# Design review: a minibinder for a Planctomycetia helix-turn-helix domain protein

Target, possibly one domain of the full protein: MADLLLRDIDPDELRAGIVADVLAALRPVLFGLSEPRLVGGDRMAELAGVSRPTIDRAVRDGLIPSVLIGRRRLFDPQRVIDSLSSAGESRA

Starting binder, 90 residues: SRERESRRLIREFIRLIRRFVKADPKEAFRLAGKIARVVIRLARVATMETKMLVGEILDEAAEYASGKAKDEKAVLRRIDRLLRRLEKLA

Folding the sequences together gives this model.
């Protein structure tokens, strides 16, 4: 009886379904977990894939948002990326 | 450093995906666990550019794994192109 019940379920099809679900669930994890809310300029440059001087120029030119907390300039990575993407699109 | 760790994790992710698309179902299941661990670590250290590419690869890999892709060769070609772009960041 147990062996017959196992033959009604294809183990490879079950594994494929679980694998597909796991991989799909990883995208929200990739973007939503462990990211600091505010970061310094060096970290912001790393996250944006640009040089630190590029971040500094963008701040001076008013192209990206930043916050002064004490003597440290901090950035919200999502807002910065959104600002840079919008600037590039408007030039196209 | 975070940059050095990101590059190491990118190379590991690429290697795991290349094995995954050639794997039988039992190995693919085991590799999915390893891929998950690398992605969780990448979430902490990777640039946004890296995360966007990794996310696109994960979407394509999930479509491939589902067995429901209408054109599996097209999915594999897209994965290969995305992996080549990601490799430039390693």
């Amino acid at each position: 009886m147990a062996d017959l019940l196992l033959r009604d379920i294809d183990p490879d099809e079950l594994r494929a379904g679980i694998v597909a679900d796991v991989l799909a669930a990883l995208r929200p994890v990739l973007f939503g977990l462990s990211e600091p809310r505010l970061v310094g300029g060096d970290r912001m440059a790393e996250l944006a894939g640009v040089s630190r001087p590029t971040i500094d120029r963008a701040v001076r030119d008013g192209l990206i948002p930043s916050v002064l907390i004490g003597r440290r300039r901090l950035f919200d990575p999502q807002r910065v990326i959104d600002s840079l993407s919008s600037a590039g699109e408007s030039r196209a | 450093s975070r940059e050095r760790e990101s590059r190491r994790l990118i190379r590991e992710f690429i290697r795991l995906i290349r094995r995954f698309v050639k794997a039988d179902p039992k190995e693919a299941f085991r590799l999915a666990g390893k891929i998950a661990r690398v992605v969780i670590r990448l979430a902490r250290v990777a640039t946004m550019e890296t995360k966007m590419l990794v996310g696109e690869i994960l979407d394509e890999a999930a479509e491939y794994a589902s067995g429901k892709a209408k054109d599996e060769k097209a999915v594999l070609r897209r994965i290969d192109r995305l992996l080549r772009r990601l490799e430039k960041l390693a």

The starting site was a largely hydrophobic face of a target helix, lined by V19, L23, L26 and L30, with F31 just beyond and the charged D12, R15 and R27 at its edges. The binder covered it mainly with helices 2 and 3. All structures and binding changes here were computed, and none was measured in the lab. Edits always refer to the binder, and each trial was compared with the working design, the best up to that point.

1. With P25L+A32G+A61E, the modelled complex seemed more loosely bound. Binder P25 had rested on target D12 and binder A32 on target V19, while binder A61 grazed target L23. The variant could not be placed reliably. Glycine may have loosened helix 2, and glutamate brought charge near a hydrophobic patch, but neither effect was isolated.

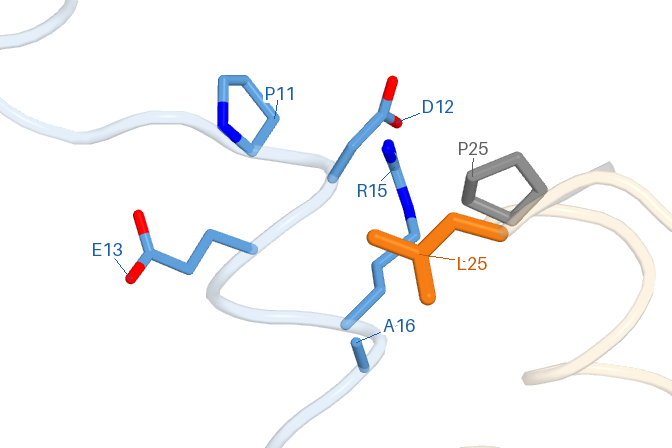
P25L on the earlier pose near target D12 and R15, with the old side chain gray, the new one orange and target residues blue. These views use one predicted model apiece and draw its polar contacts as dashes; the text follows the consensus of the predictions, so the two can differ.

2. K26F+A46M+A62R was predicted to weaken binding. The edits removed a like-charge pairing between binder K26 and target R15, and changed a loop residue with no steady contact. Binder A62, however, had nestled against target A20, L23 and A24, where arginine may have been too bulky. No dependable pose emerged to confirm this.

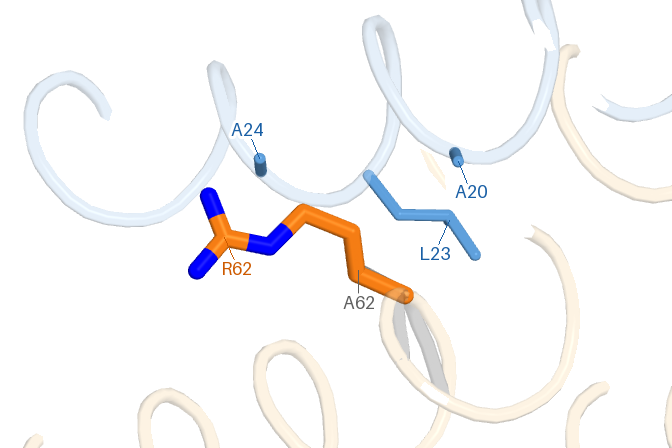
A62R on the earlier pose, with target A20, L23 and A24.

3. G55E+S66W was expected to lower affinity. In helix 3, G55 had only brushed target R27 and L30, and binder S66 had skimmed target A20. Glutamate might have paired with the arginine, but the variant's placement was uncertain, and these light contacts did not explain the loss.

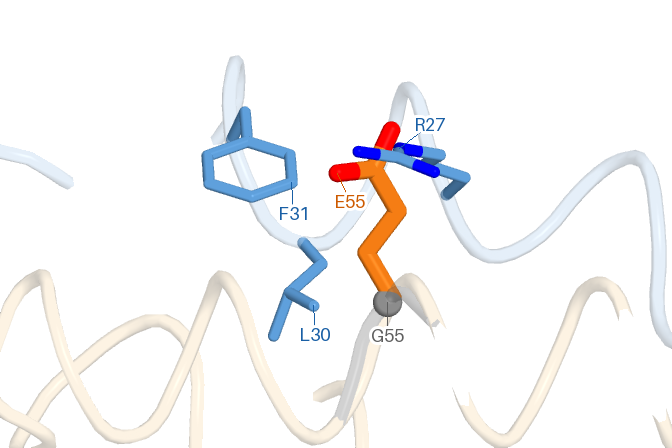
G55E on the earlier pose, with target R27, L30 and F31.

4. With P25Y alone, predicted binding went down. The proline had met target D12 near the start of binder helix 2, and the variant had no clear pose. Proline often suits a helix's first turn, so its shape and compactness may both have mattered.

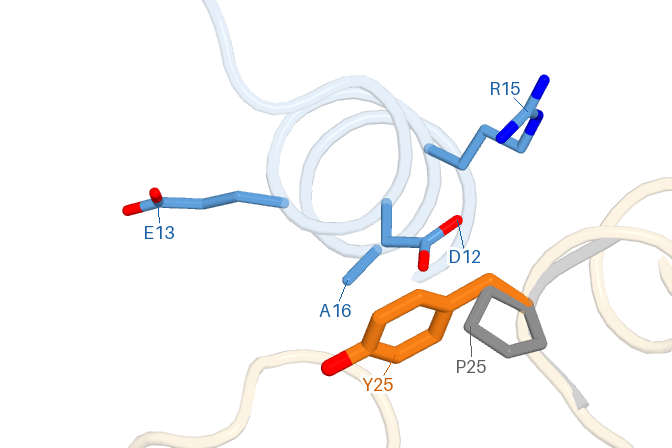
P25Y on the earlier pose, with target D12, E13, R15 and A16.

5. The D59Q variant kept about the predicted binding strength of the working design. A salt bridge from helix 3 to target R27 became a hydrogen bond, suggesting that a neutral polar partner sufficed in this pose. The edit was not carried forward.

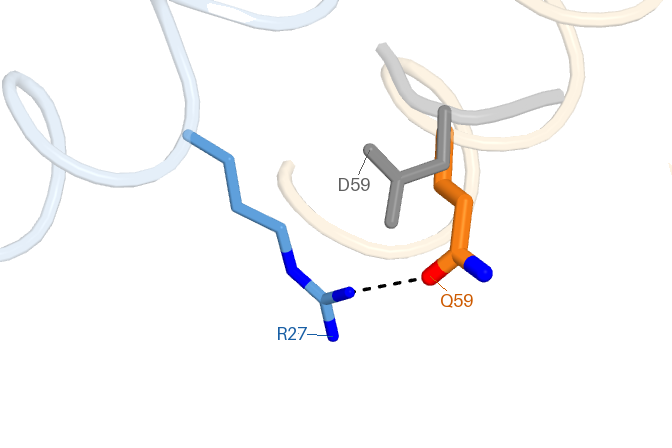
D59Q beside target R27.

6. With P25E+V54F+L58Y, the modelled complex seemed far more loosely bound. Binder V54 and L58 had lain against target L30 and L26, respectively. Aromatic rings may have crowded those leucines, while glutamate replaced the proline beside the acidic target D12. Without a reliable pose, the cause stayed open.

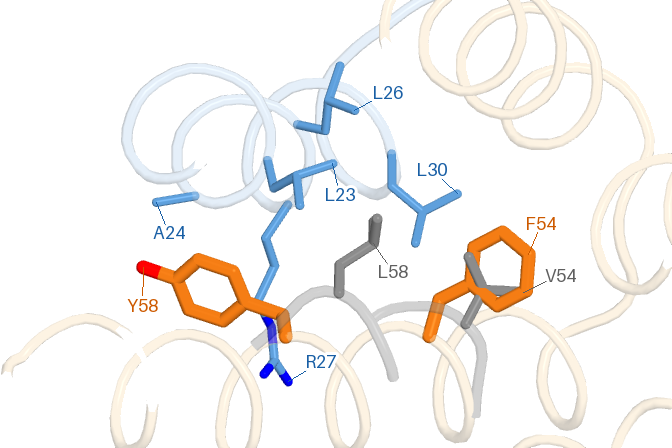
L58Y and V54F on the earlier pose, with target L23, L26, R27 and L30.

7. A36N was predicted to weaken binding. This helix 2 alanine had sat against target L26. The variant's pose was unresolved, but a larger, polar amide plausibly fitted poorly in a close contact with leucine.

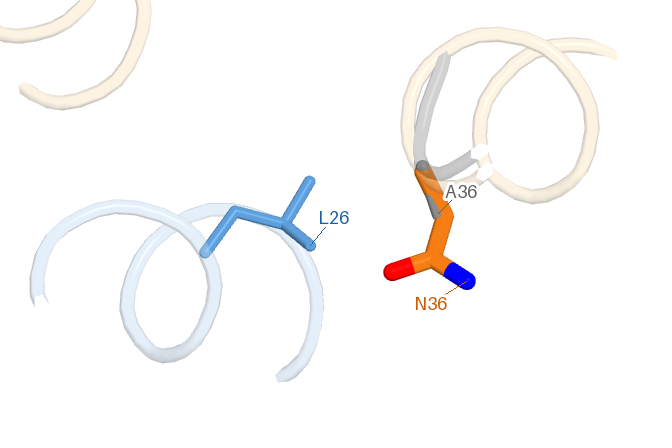
A36N on the earlier pose, beside target L26.

8. E49H+G55Y was expected to raise affinity, and the variant became the working design. Where glycine had made little contact, binder Y55 reached target R27, L30, F31, I69, R72 and L74, spanning the target's helix and strands. The pose shifted, bringing binder M48 onto target P36, binder M52 onto target I69, and binder K51 into a hydrogen bond with target S34. Binder position 49 had no steady contact before or after, so the ring was the likelier cause, though it was not tested alone.

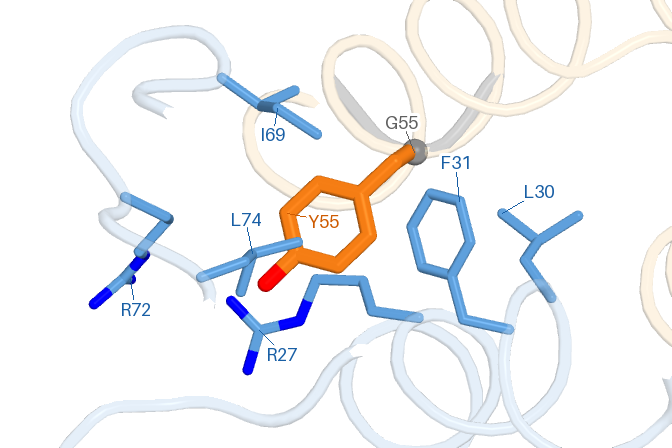
G55Y, with the old binder laid onto the new pose, among target R27, L30, F31, I69, R72 and L74.

9. With P25K+V39Y+A61V, predicted binding went down sharply. Binder V39, in helix 2, had fitted against target L26 and L30, where tyrosine may have lacked room. The variant also lost the proline and enlarged a side chain near target L23. It gave no trustworthy pose to separate these effects.

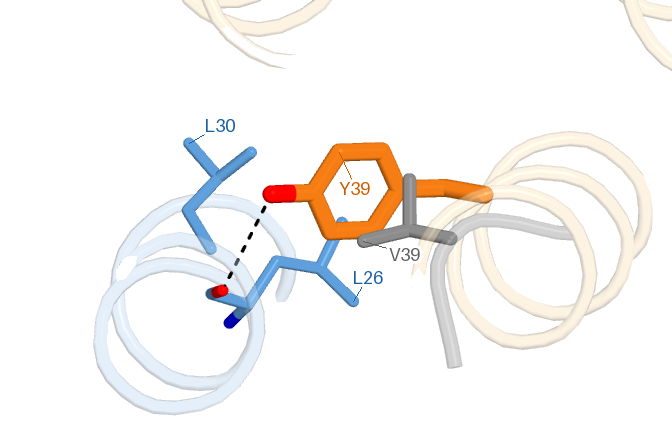
V39Y with target L26 and L30.

10. The E60Y+A61L+S66L variant roughly matched the working design in predicted strength and was not kept. Binder L61 and L66 made fuller contact with target L23 and A20, respectively. Binder position 60 traded its salt bridge to target R71 for packing, and binder E56 lost contact with target I69. Gains and losses may have cancelled.

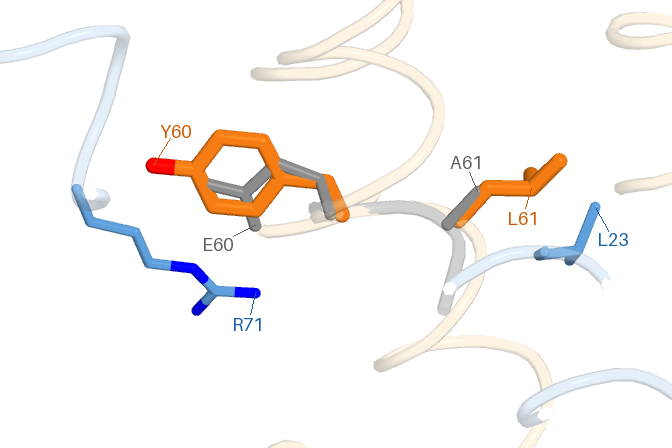
E60Y and A61L with target L23 and R71.

11. With E56V, the modelled complex seemed more tightly bound, and the edit was carried forward. The helix 3 glutamate had touched target I69 and G70, hydrogen bonding to the latter's backbone. Valine instead lay against target I69, R72 and L74, and its nonpolar side chain probably suited this strand surface better. Binder M52 gained target L38, and binder I35 gained target L23. Binder K51 exchanged contacts with target F31 and S34 for a salt bridge to target E35, while binder Y55 left target I69.

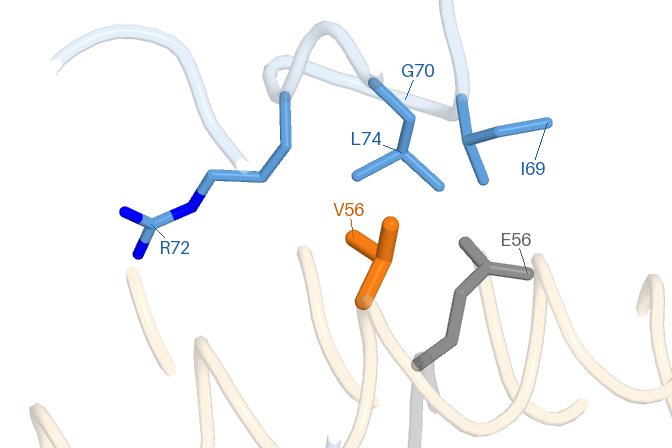
E56V with target I69, G70, R72 and L74.

12. A36S+L58I+R78N was predicted to strengthen binding, and all three edits joined the working design. Binder S36 stayed against target L26, perhaps because serine is smaller than the asparagine tried earlier. Binder position 58 moved from target L26 and R27 to the wholly hydrophobic pair L23 and L26. In helix 4, N78 still touched target R71 but no longer set a positive charge beside target R71 and R72, plausibly easing repulsion. Binder L82 gained target I69, while binder I35 and M52 lost target L23 and V67, respectively. No single edit could be credited.

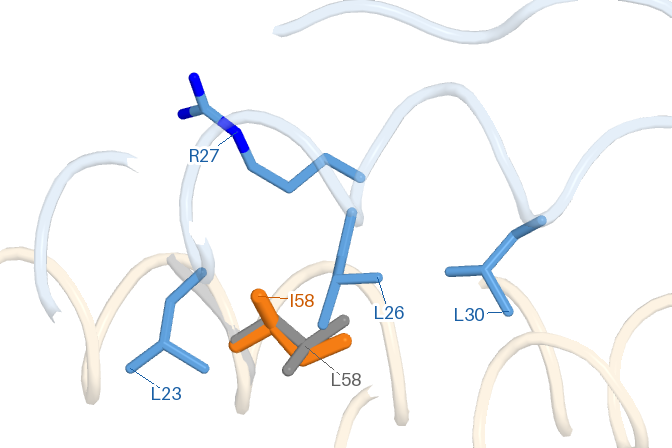
L58I with target L23, L26, R27 and L30.

13. E60K+E63D+L82V was expected to lower affinity greatly. Both helix 3 glutamates had formed salt bridges with target R71 and R72. Lysine reversed one charge, aspartate shortened the other's reach, and valine trimmed the side chain facing target I69. Repulsion was a reasonable suspect, although the variant could not be positioned with confidence.

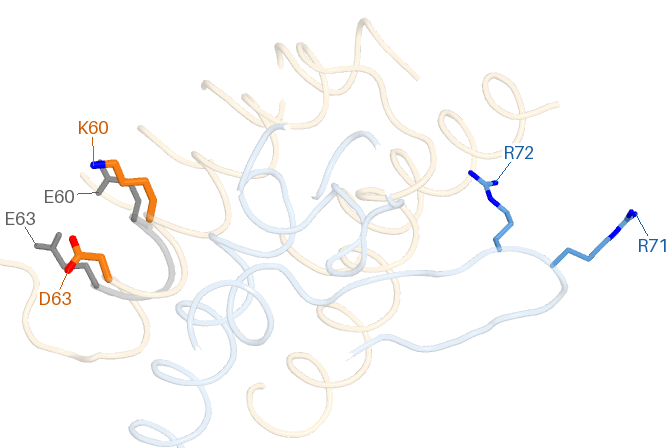
E60K and E63D with target R71 and R72.

14. With M52E+D59E, predicted binding fell steeply. Binder M52 had covered target L38, I69 and L74, a hydrophobic patch likely to disfavor a carboxylate. Binder D59 had by now bridged target R27 and R72, and a longer side chain may have upset that geometry. No convincing pose was available to distinguish the two.

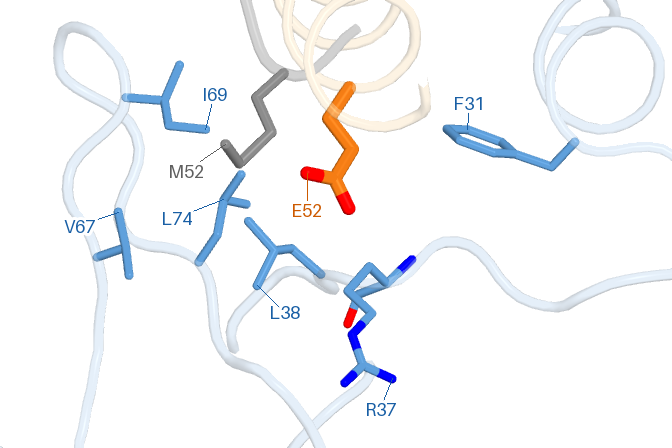
M52E with target F31, L38, V67, I69 and L74.

15. The P25R+K51R variant lost much predicted strength against the working design. Binder R25 touched target D12 and A16. Binder R51 kept the packing and backbone hydrogen bond to target L30, but swapped the salt bridge with target E35 for a hydrogen bond to target S34. Other contacts were gained, so the interface did not readily explain so large a drop. Losing the proline or the bridge may have contributed.

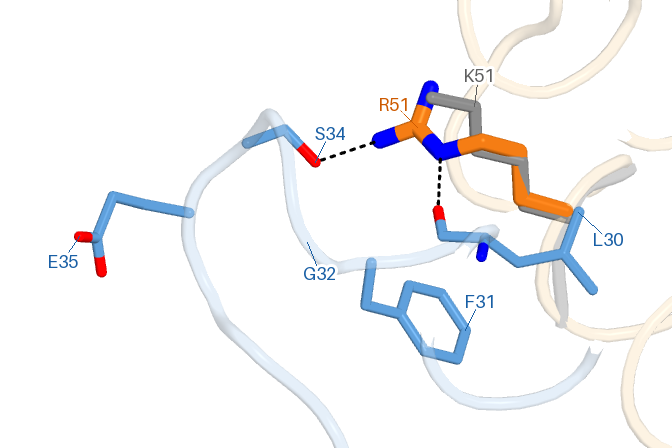
K51R with target L30, S34 and E35.

16. With A43V, the modelled complex seemed far more loosely bound. The alanine, late in helix 2, had sat against target L30, and the variant had no settled pose. Such a cost for two extra methyl groups suggested a tight space, though valine's poorer fit to helices could also have mattered.

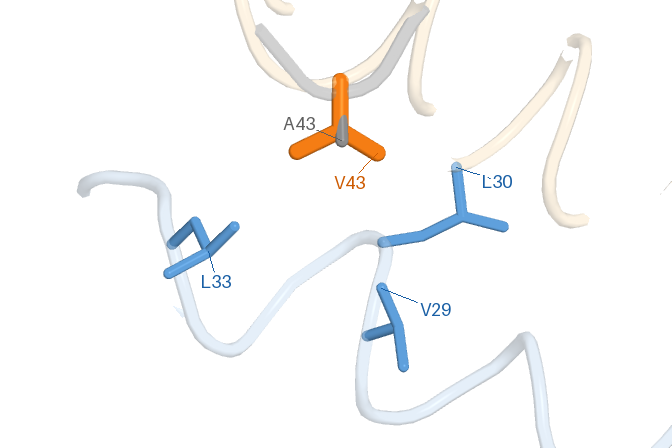
A43V with target V29, L30 and L33.

17. Y55Q+D59L+E60D was predicted to weaken binding greatly. Binder Q55 retained target R27 and F31 but lost target L30 and L74. Binder L59 gave up the salt bridges to target R27 and R72, keeping the packing and adding a backbone hydrogen bond to the latter. Binder D60 still bridged target R71 and R72. Despite some gains elsewhere, binder M52 and V56 also left target L74, so poorer hydrophobic cover and lost charge pairing probably both counted.

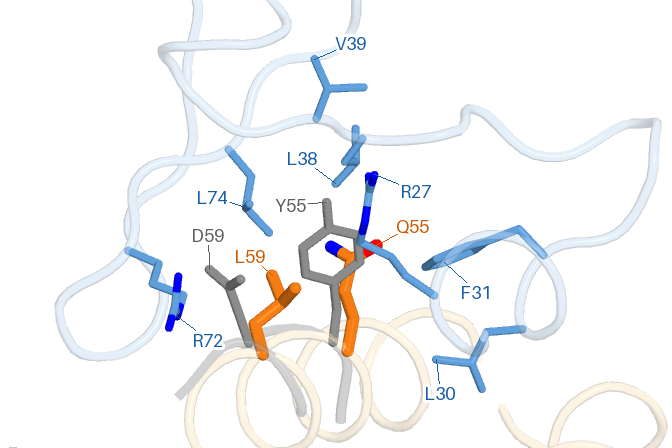
Y55Q and D59L with target R27, L30, F31, R72 and L74.

The best design came from trial 12. It carried A36S+E49H+G55Y+E56V+L58I+R78N, had a confidently modelled interface, and was predicted to bind far better than the start.

Final binder: SRERESRRLIREFIRLIRRFVKADPKEAFRLAGKISRVVIRLARVATMHTKMLVYVIIDEAAEYASGKAKDEKAVLRNIDRLLRRLEKLA

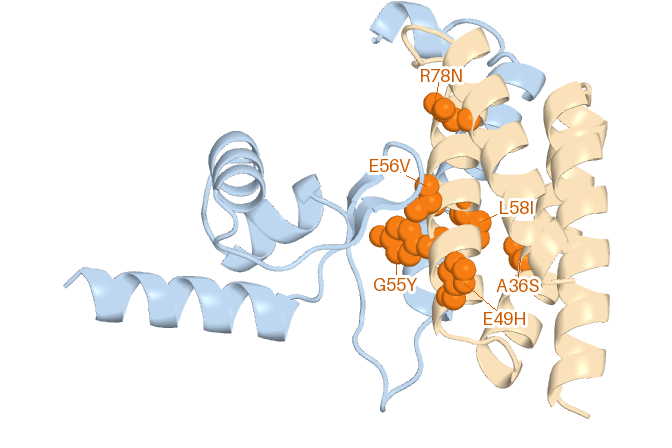
The final complex, with the target pale blue, the binder pale orange and side chains that differ from the start as orange spheres.

Against the target helix, the predictions favored close, mostly nonpolar packing. Binder F20 and F29 covered target V19, while small residues at binder positions 36 and 43 and aliphatic ones at 39, 54 and 58 met target L23, L26 and L30. Toward target F31, L38, I69 and L74, they favored a broader hydrophobic surface, made of binder M48, M52, V56 and an aromatic ring at 55. Around this core, they favored acidic binder residues at 59, 60 and 63 facing target R27, R71 and R72, a neutral residue at binder 78, and binder K51 opposite target E35. Individual salt bridges had nonetheless been dispensable in earlier designs.

The clearest binder edits to avoid, each predicted to weaken binding on its own, were P25Y, A36N and A43V. Every other variant lacking the proline also fared worse. Combined edits argued more tentatively against aromatic rings at binder positions 39, 54 and 58, a charge at 52, and a positive charge facing target R71 and R72.